# Mutating a minibinder against a Bradyrhizobium oxidoreductase

The target is a putative thiol-disulfide oxidoreductase from an unclassified Bradyrhizobium.

Target sequence: MFRSGRSQFIVERPRKPLPPLKLQELNGKDVTLAPKPGHVTLVNLWATWCAACKTDLPTLAALERTWMPALDVWTICTDRRDVKTIRRYAEAIAMPRLSFADPHAQATNPANAETSIFATPAMPITYLIGTSGLIEGYVTGAAEWLSEPCQALLRYYLDLP

Starting binder: NEREMREMREYAEEYDHKELVELLAQVIYYSSKNPVINEEELKSMSEKELREHIEKHYEAMLQ

Predicted structure:
């Protein structure tokens, strides 16, 4: 069982494939994302008002650099703000490379929560997508991503068949 | 929590009514296990009420 400080990895069952995500790059370009087979993908949901996210995001960026190319990190800003405003906030933080806005509320939708791809109402929250593209679980709150328990979690999911 | 509460107040200082409604909806959603958002109720609140509720829910979220 993964634990890092007060954070723990919550296994999600049944495992479901992550559907393609229709998101927006912070330069305004629309994209559709899907996990790369053979990679673990961490999907971090954050918000510009979120103090804990400011601690979480730089450590995710450092983790990304340590584990590339086997680990992909996506950050998705859940704010309803325009993308230029989100970009300004992101530029003030040491972010992972791949950062997105969710203008259609696809990742989370407070107004219609049952349509959310990521249904746990927590901030920040980071989902782990296994090498086969299945959602394996999540960590709620900021985590010490460079700690040994977090790195052991990544090794575990990278080594799964 | 005093630093984080101060930062939230500064973050929202220049927000207008519409922006405060959107912020409160987000903070309620992420601070609750089973969030229920009544958007019309939020829109009926004054800016003062919205700010008070944002602080209440944000403080609970930090616990």
């Amino acid at each position: 069982m993964f634990r890092s400080g007060r954070s723990q990895f919550i296994v999600e069952r049944p495992r479901k494939p992550l559907p393609p995500l229709k998101l927006q790059e912070l330069n305004g370009k629309d994209v559709t994302l899907a996990p790369k087979p053979g990679h673990v993908t961490l999907v971090n949901l954050w918000a510009t008002w979120c103090a804990a996210c400011k601690t979480d995001l730089p450590t995710l960026a450092a983790l990304e650099r340590t584990w590339m190319p086997a680990l992909d990190v996506w950050t998705i800003c859940t704010d309803r703000r325009d993308v230029k405003t989100i970009r300004r906030y992101a530029e003030a933080i040491a972010m992972p490379r791949l950062s997105f806005a969710d203008p259609h509320a696809q990742a989370t939708n407070p107004a219609n929560a049952e349509t959310s791809i990521f249904a746990t109402p927590a901030m920040p929250i980071t989902y782990l997508i296994g090498t086969s593209g299945l959602i394996e679980g999540y960590v709620t709150g900021a985590a010490e991503w460079l700690s040994e328990p977090c790195q052991a979690l990544l090794r575990y999911y990278l080594d799964l068949p | 929590n005093e630093r984080e509460m101060r930062e939230m107040r500064e973050y929202a200082e220049e927000y207008d009514h519409k922006e405060l409604v959107e912020l409160l909806a987000q903070v309620i959603y992420y601070s609750s296990k089973n969030p229920v958002i009544n958007e019309e109720e939020l829109k009926s609140m004054s800016e003062k009420e919205l700010r008070e509720h944002i602080e209440k829910h944000y403080e609970a979220m930090l616990q």

Every structure and change in binding described here is a computational prediction, not an experimental observation.

## Step 1

The binder mutations p.Glu7Arg and p.Tyr58Glu rank far below the starting design, our first incumbent. Glu7 only grazes target Ala51, whereas Tyr58 lies against target Trp49. No reliable complex emerges, possibly because a carboxylate makes a poor neighbour for that indole.

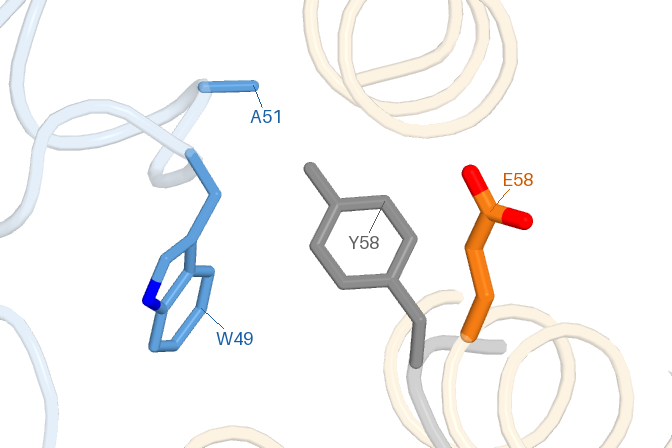
p.Tyr58Glu overlaid on the earlier pose near target Trp49 and Ala51, with the old side chain gray, the new one orange and target residues blue. In every panel, a dashed line is a polar contact in that particular model; a bond that most other predictions lack is treated as absent in the text.

## Step 2

With p.Tyr15Phe and p.Leu23Ile, the design is expected to be a much weaker binder. Phenylalanine lacks the hydroxyl with which Tyr15 can hydrogen-bond to target Arg81, and isoleucine moves the branch point of a side chain resting on target Trp49. Both are conservative, yet the binder cannot be placed with confidence.

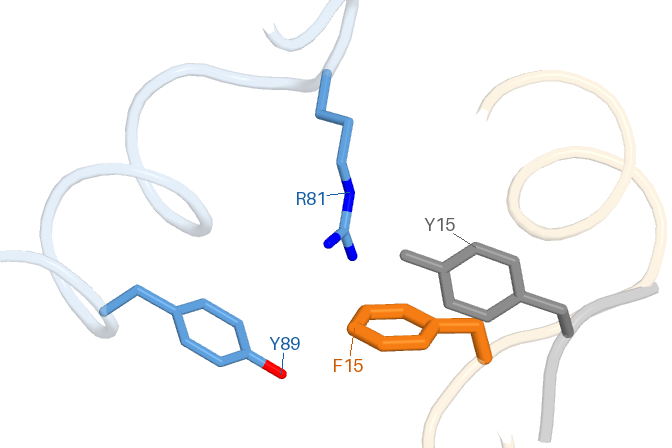
p.Tyr15Phe with target Arg81 and Tyr89.

## Step 3

Combining p.Tyr11Leu, p.Tyr15Leu, p.Leu23Tyr and p.Lys33Arg is expected to hurt badly. Tyr11 hydrogen-bonds to target Thr48 and Arg81 and contacts target Trp49 and Tyr89, while Lys33 just brushes target Pro121. The variant has no dependable pose. It drops two hydroxyls and adds bulk beside the tryptophan, and either could matter.

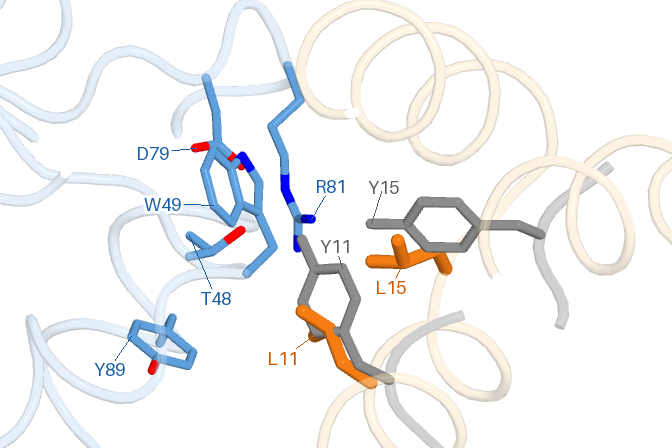
p.Tyr11Leu and p.Tyr15Leu with target Thr48, Trp49, Arg81 and Tyr89.

## Step 4

The set p.Met8Phe, p.Gln26Lys, p.Ser32Val and p.Tyr58Leu is far inferior by the score. Met8, Gln26 and Tyr58 all touch target Trp49, with Gln26 also hydrogen-bonding to it, while Ser32 hardly reaches target Pro121. Reshaping three of the tryptophan's neighbours may be why no convincing complex forms.

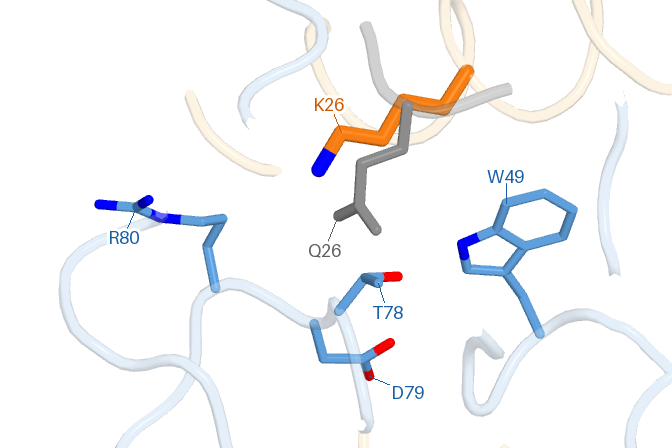
p.Gln26Lys with target Trp49, Asp79 and Arg80.

## Step 5

Together, p.Tyr11Phe and p.Tyr30Trp rank much lower. Tyr30 fits against target Trp49, Pro121, Ala122 and Met123 and hydrogen-bonds to target Thr108. A larger ring might crowd that site, and Phe11 cannot make Tyr11's side-chain hydrogen bonds, but the pose is too uncertain to tell which counts.

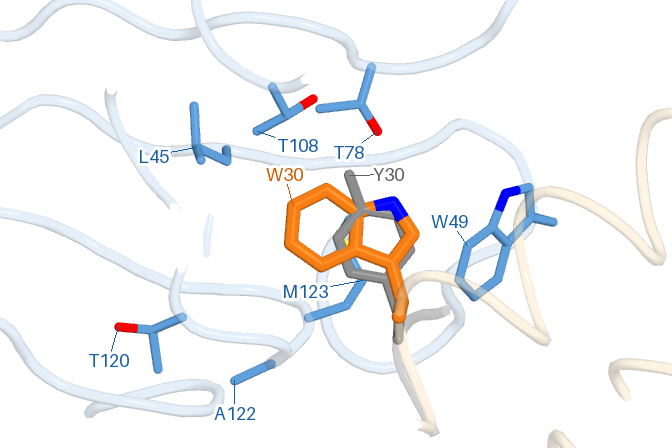
p.Tyr30Trp with target Trp49, Thr108, Ala122 and Met123.

## Step 6

Introducing p.Met8Asp and p.Tyr11Asp is expected to weaken binding greatly. Both original side chains cover target Trp49, and no trustworthy arrangement remains without them. Aspartate is short and costly to strip of water, so it probably cannot supply that cover, even with target Arg81 nearby.

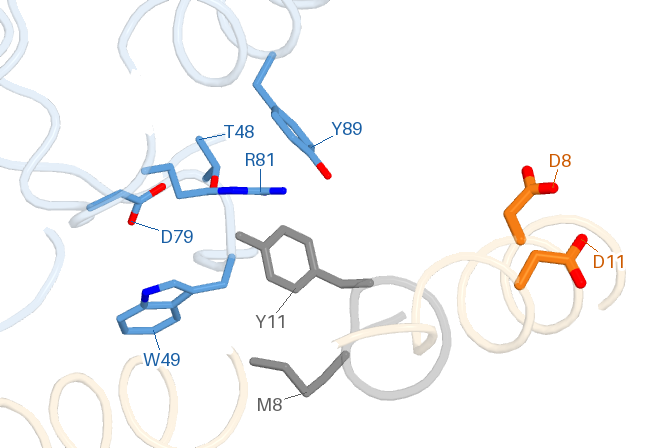
p.Met8Asp and p.Tyr11Asp overlaid on the earlier pose near target Thr48, Trp49 and Arg81.

## Step 7

On its own, p.Leu23Asn ranks far lower. Leu23 rests on target Trp49, and an amide of similar size is enough to leave the complex unresolved. This suggests a need for nonpolar surface here, although the isoleucine and tyrosine variants hint that shape matters too.

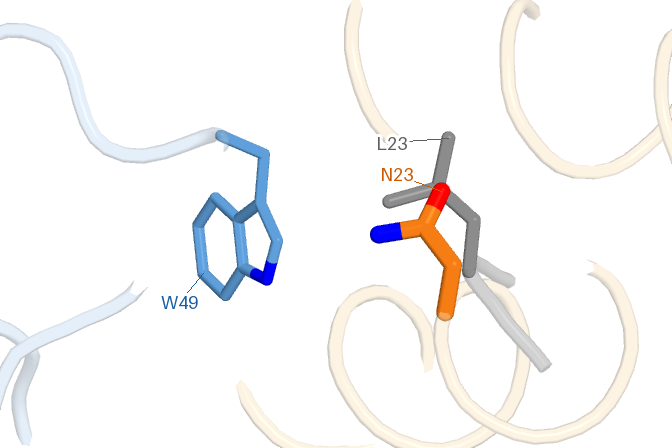
p.Leu23Asn with target Trp49.

## Step 8

The single mutation p.Glu7Tyr is expected to give a stronger binder. Where glutamate only skimmed target Ala51, tyrosine lies against target Trp49, Ala51 and Lys54 and hydrogen-bonds to the backbone of target Thr48. A long ring with a polar tip appears to fill unused space, outweighing Tyr15's lost packing on target Arg81. This design becomes the incumbent.

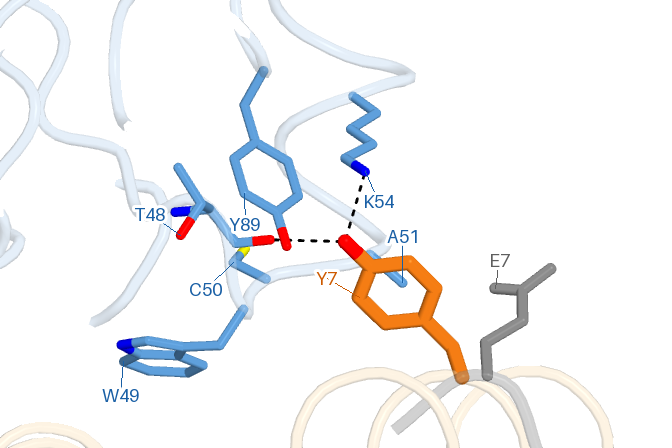
p.Glu7Tyr with target Thr48, Trp49, Ala51 and Lys54.

## Step 9

Applying p.Tyr7Lys, p.Tyr29Phe, p.Tyr30Lys and p.Tyr58Leu gives a design far inferior by the score, with no credible pose. Three rings leave target Trp49, two of them replaced by charges, which plausibly explains it. The milder change at Tyr29, which contacts target Pro110, Ala113 and Pro121, cannot be judged separately.

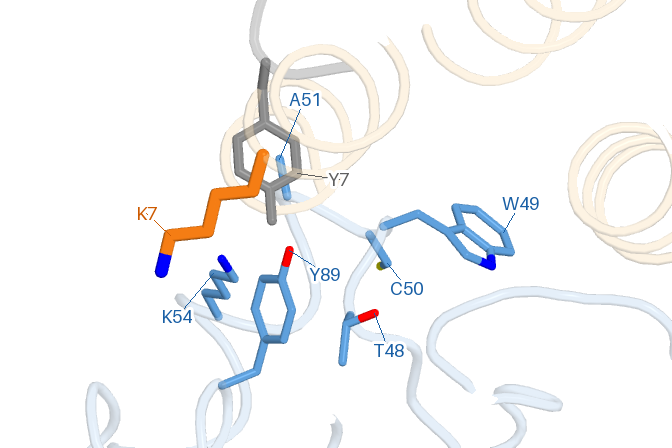
p.Tyr7Lys overlaid on the earlier pose near target Thr48, Trp49, Ala51 and Lys54.

## Step 10

The pair p.Tyr11Leu and p.Tyr15Phe is expected to hurt considerably. Leu11 keeps only the contact with target Trp49, giving up target Thr48, Arg81 and Tyr89. Phe15 leans on target Arg81 without a hydrogen bond. Elsewhere, binder Glu19 gains a salt bridge to that arginine, but Tyr30 and Tyr58 lose hydrogen bonds. The loss of Tyr11's many contacts is a likely contributor.

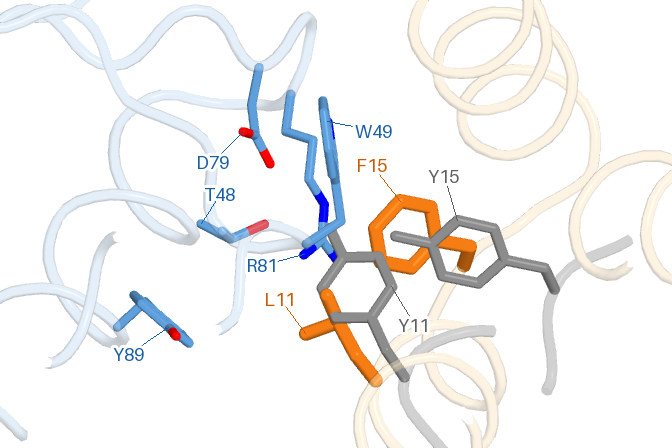
p.Tyr11Leu and p.Tyr15Phe with target Thr48, Trp49, Arg81 and Tyr89.

## Step 11

With p.Met8Leu, p.Tyr15Leu, p.Gln26Glu and p.Tyr30Phe, the design ranks higher. Glu26 keeps the hydrogen bond to target Trp49 and adds one to the backbone of target Arg80, though it approaches the like-charged target Asp79. Phe30 gives up the hydrogen bond to target Thr108 but contacts target Trp49, Thr78, Thr108 and Met123, and its backbone bonds to that of target Ala122.

Both new leucines make only marginal contact, and binder Glu19 pairs with target Arg81. Tyr15 is evidently dispensable in this setting, though no one mutation can take the credit. All four enter the incumbent.

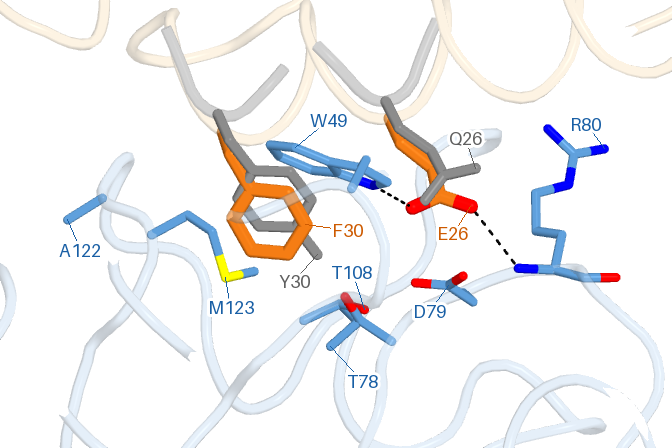
p.Tyr30Phe and p.Gln26Glu with target Trp49, Thr78, Asp79, Arg80, Ala122 and Met123.

## Step 12

Adding p.Glu22Asp and p.Ala60Lys is superior by the score. Asp22 settles against target Arg80, which the longer glutamate scarcely met, while binder Glu19 loses its salt bridge to target Arg81. Neither residue at position 60 holds a lasting target contact, so the aspartate is the more obvious explanation, but it is not tested alone. Both mutations are kept.

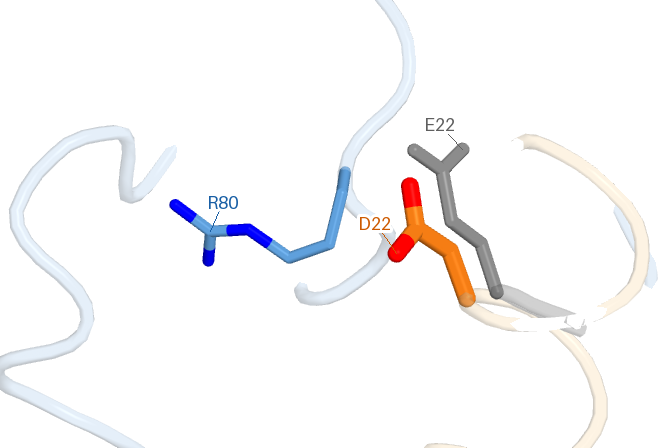
p.Glu22Asp with target Arg80.

## Step 13

The charge reversal p.Glu26Lys ranks far below the incumbent and yields no reliable complex. Although lysine might seem to suit target Asp79, it cannot accept hydrogen bonds from the target's Trp49 indole or Arg80 backbone, and it brings positive charge toward that arginine. An acceptor seems to matter more here than pairing with the aspartate.

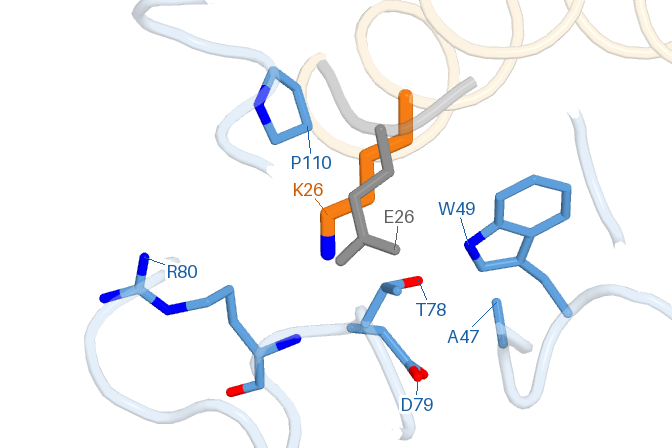
p.Glu26Lys with target Trp49, Asp79 and Arg80.

## Step 14

A much weaker binder is expected from p.Ala25Lys with p.Ile37Asn. Ala25 grazes target Pro110 and Ile37 rests on it, but neither replacement keeps a steady hold on the target. Binder Asp22 also loses its packing on target Arg80, and new contacts with target Ala51 and Pro121 do not compensate. The proline ring probably prefers nonpolar partners.

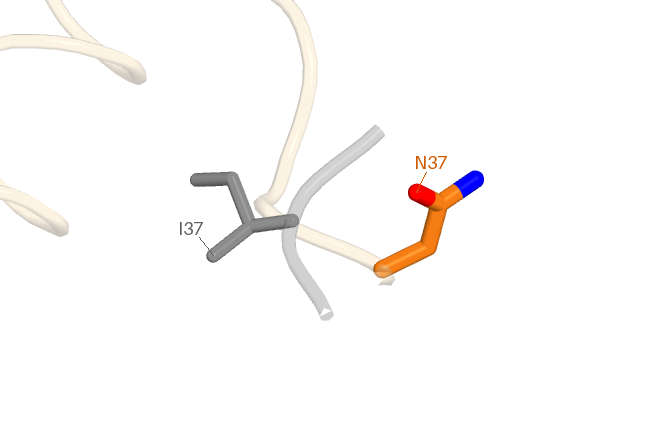
p.Ile37Asn, with the old binder overlaid on the new pose and no target residue near enough to draw.

## Step 15

Making p.Tyr7His and p.Leu23Asp is expected to hurt severely, and the binder's placement becomes uncertain. Histidine may be too short to reach the backbone of target Thr48, while aspartate puts a charge against target Trp49. Given the asparagine result, position 23 alone could account for this.

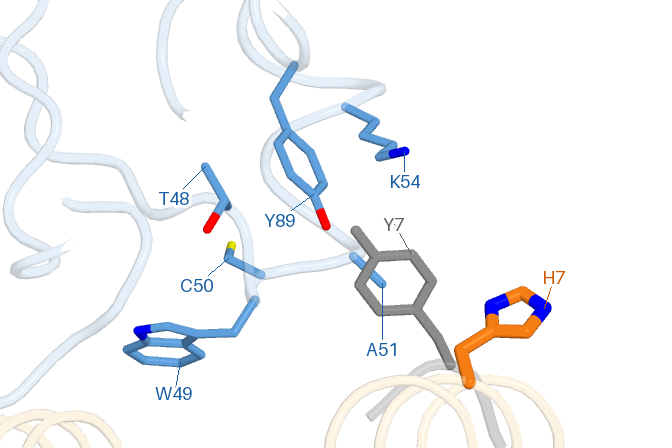
p.Tyr7His overlaid on the earlier pose near target Thr48, Trp49, Ala51 and Lys54.

## Step 16

The mutations p.Ala25Val and p.Lys33Arg are expected to help. Valine spans target Arg80 and Pro110, and arginine lies against target Pro121, where their predecessors only brushed the prolines. Binder Asp22 and Glu19 form salt bridges with target Arg80 and Arg81 respectively, although Phe30 loses some packing. Modest added bulk seems to close gaps at the rim, and the pair joins the incumbent.

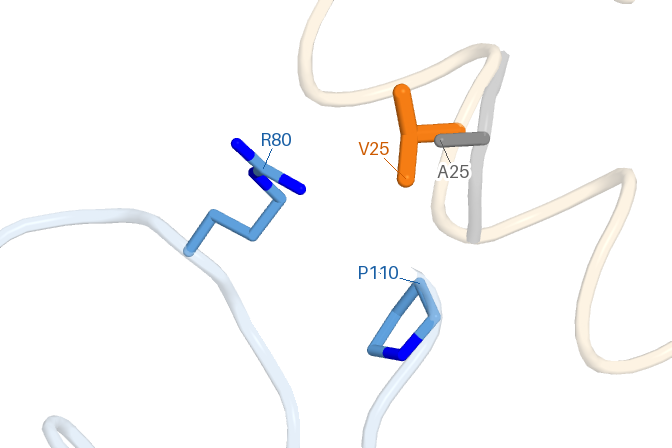
p.Ala25Val with target Arg80 and Pro110.

## Step 17

Combining p.Asp22Arg, p.Glu26Trp, p.Phe30Ile and p.Ser32Phe ranks far lower. The binder adopts a different pose. Arg22 abandons target Arg80 for Pro110, and Trp26 spreads over target Trp49, Pro110, Thr120, Ala122 and Met123, trading both of Glu26's hydrogen bonds for one to the Thr120 backbone. Ile30 loses target Thr78 and Ala122, and Phe32 only skims target Arg6. Removing both acids beside target Arg80 may drive the shift.

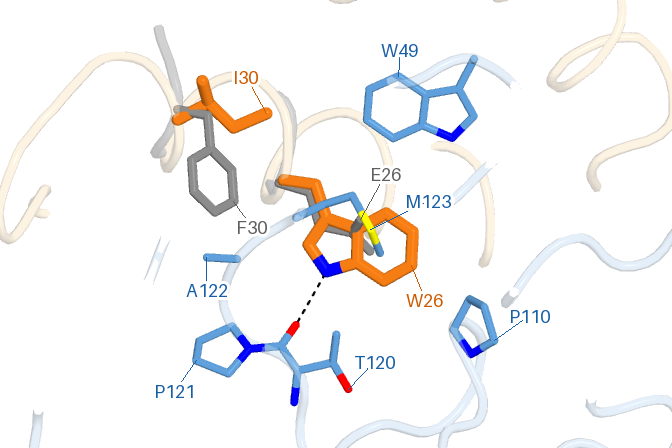
p.Glu26Trp and p.Phe30Ile, with the old binder overlaid on the new pose, near target Trp49, Pro110, Thr120 and Met123.

## What the predictions favor

The best design is the one from step 16, which ranks far above the start and has a confidently predicted interface.

Final binder: NEREMRYLREYAEELDHKELVDLLVEVIYFSSRNPVINEEELKSMSEKELREHIEKHYEKMLQ

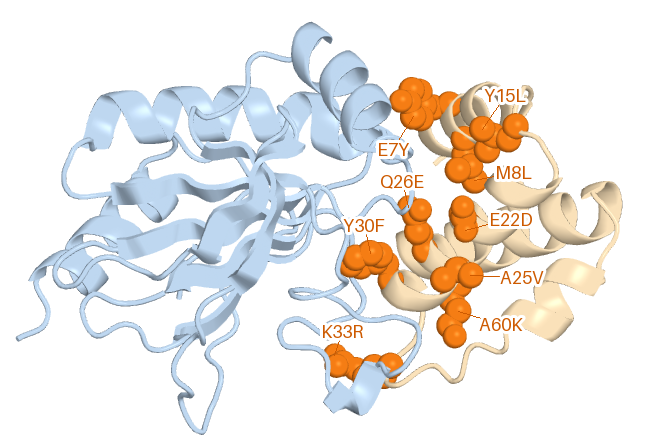
The final complex, with the target pale blue, the binder pale orange and side chains that differ from the start as orange spheres.

The predictions favor enclosing target Trp49 with aromatic and aliphatic side chains: binder Tyr7, Tyr11, Leu23, Val27, Phe30, Tyr58 and Met61. Tyrosine suits positions 7 and 11, where it both packs and hydrogen-bonds around target Thr48. Position 26 appears to need a hydrogen-bond acceptor, and position 30 a ring of phenylalanine's size.

Around this core, the target's arginines are met by acids, with binder Asp22 and Glu39 on Arg80 and Glu19 on Arg81. Target Pro110 is covered by nonpolar surface from binder Val25, Tyr29 and Ile37, and target Pro121 by binder Arg33.

The clearest things to avoid are asparagine at binder position 23 and lysine at 26, each very costly alone. Evidence from combined mutations also argues against replacing Tyr11, swapping the tryptophan's nonpolar neighbours for charged ones, and putting polar residues at positions 25 and 37.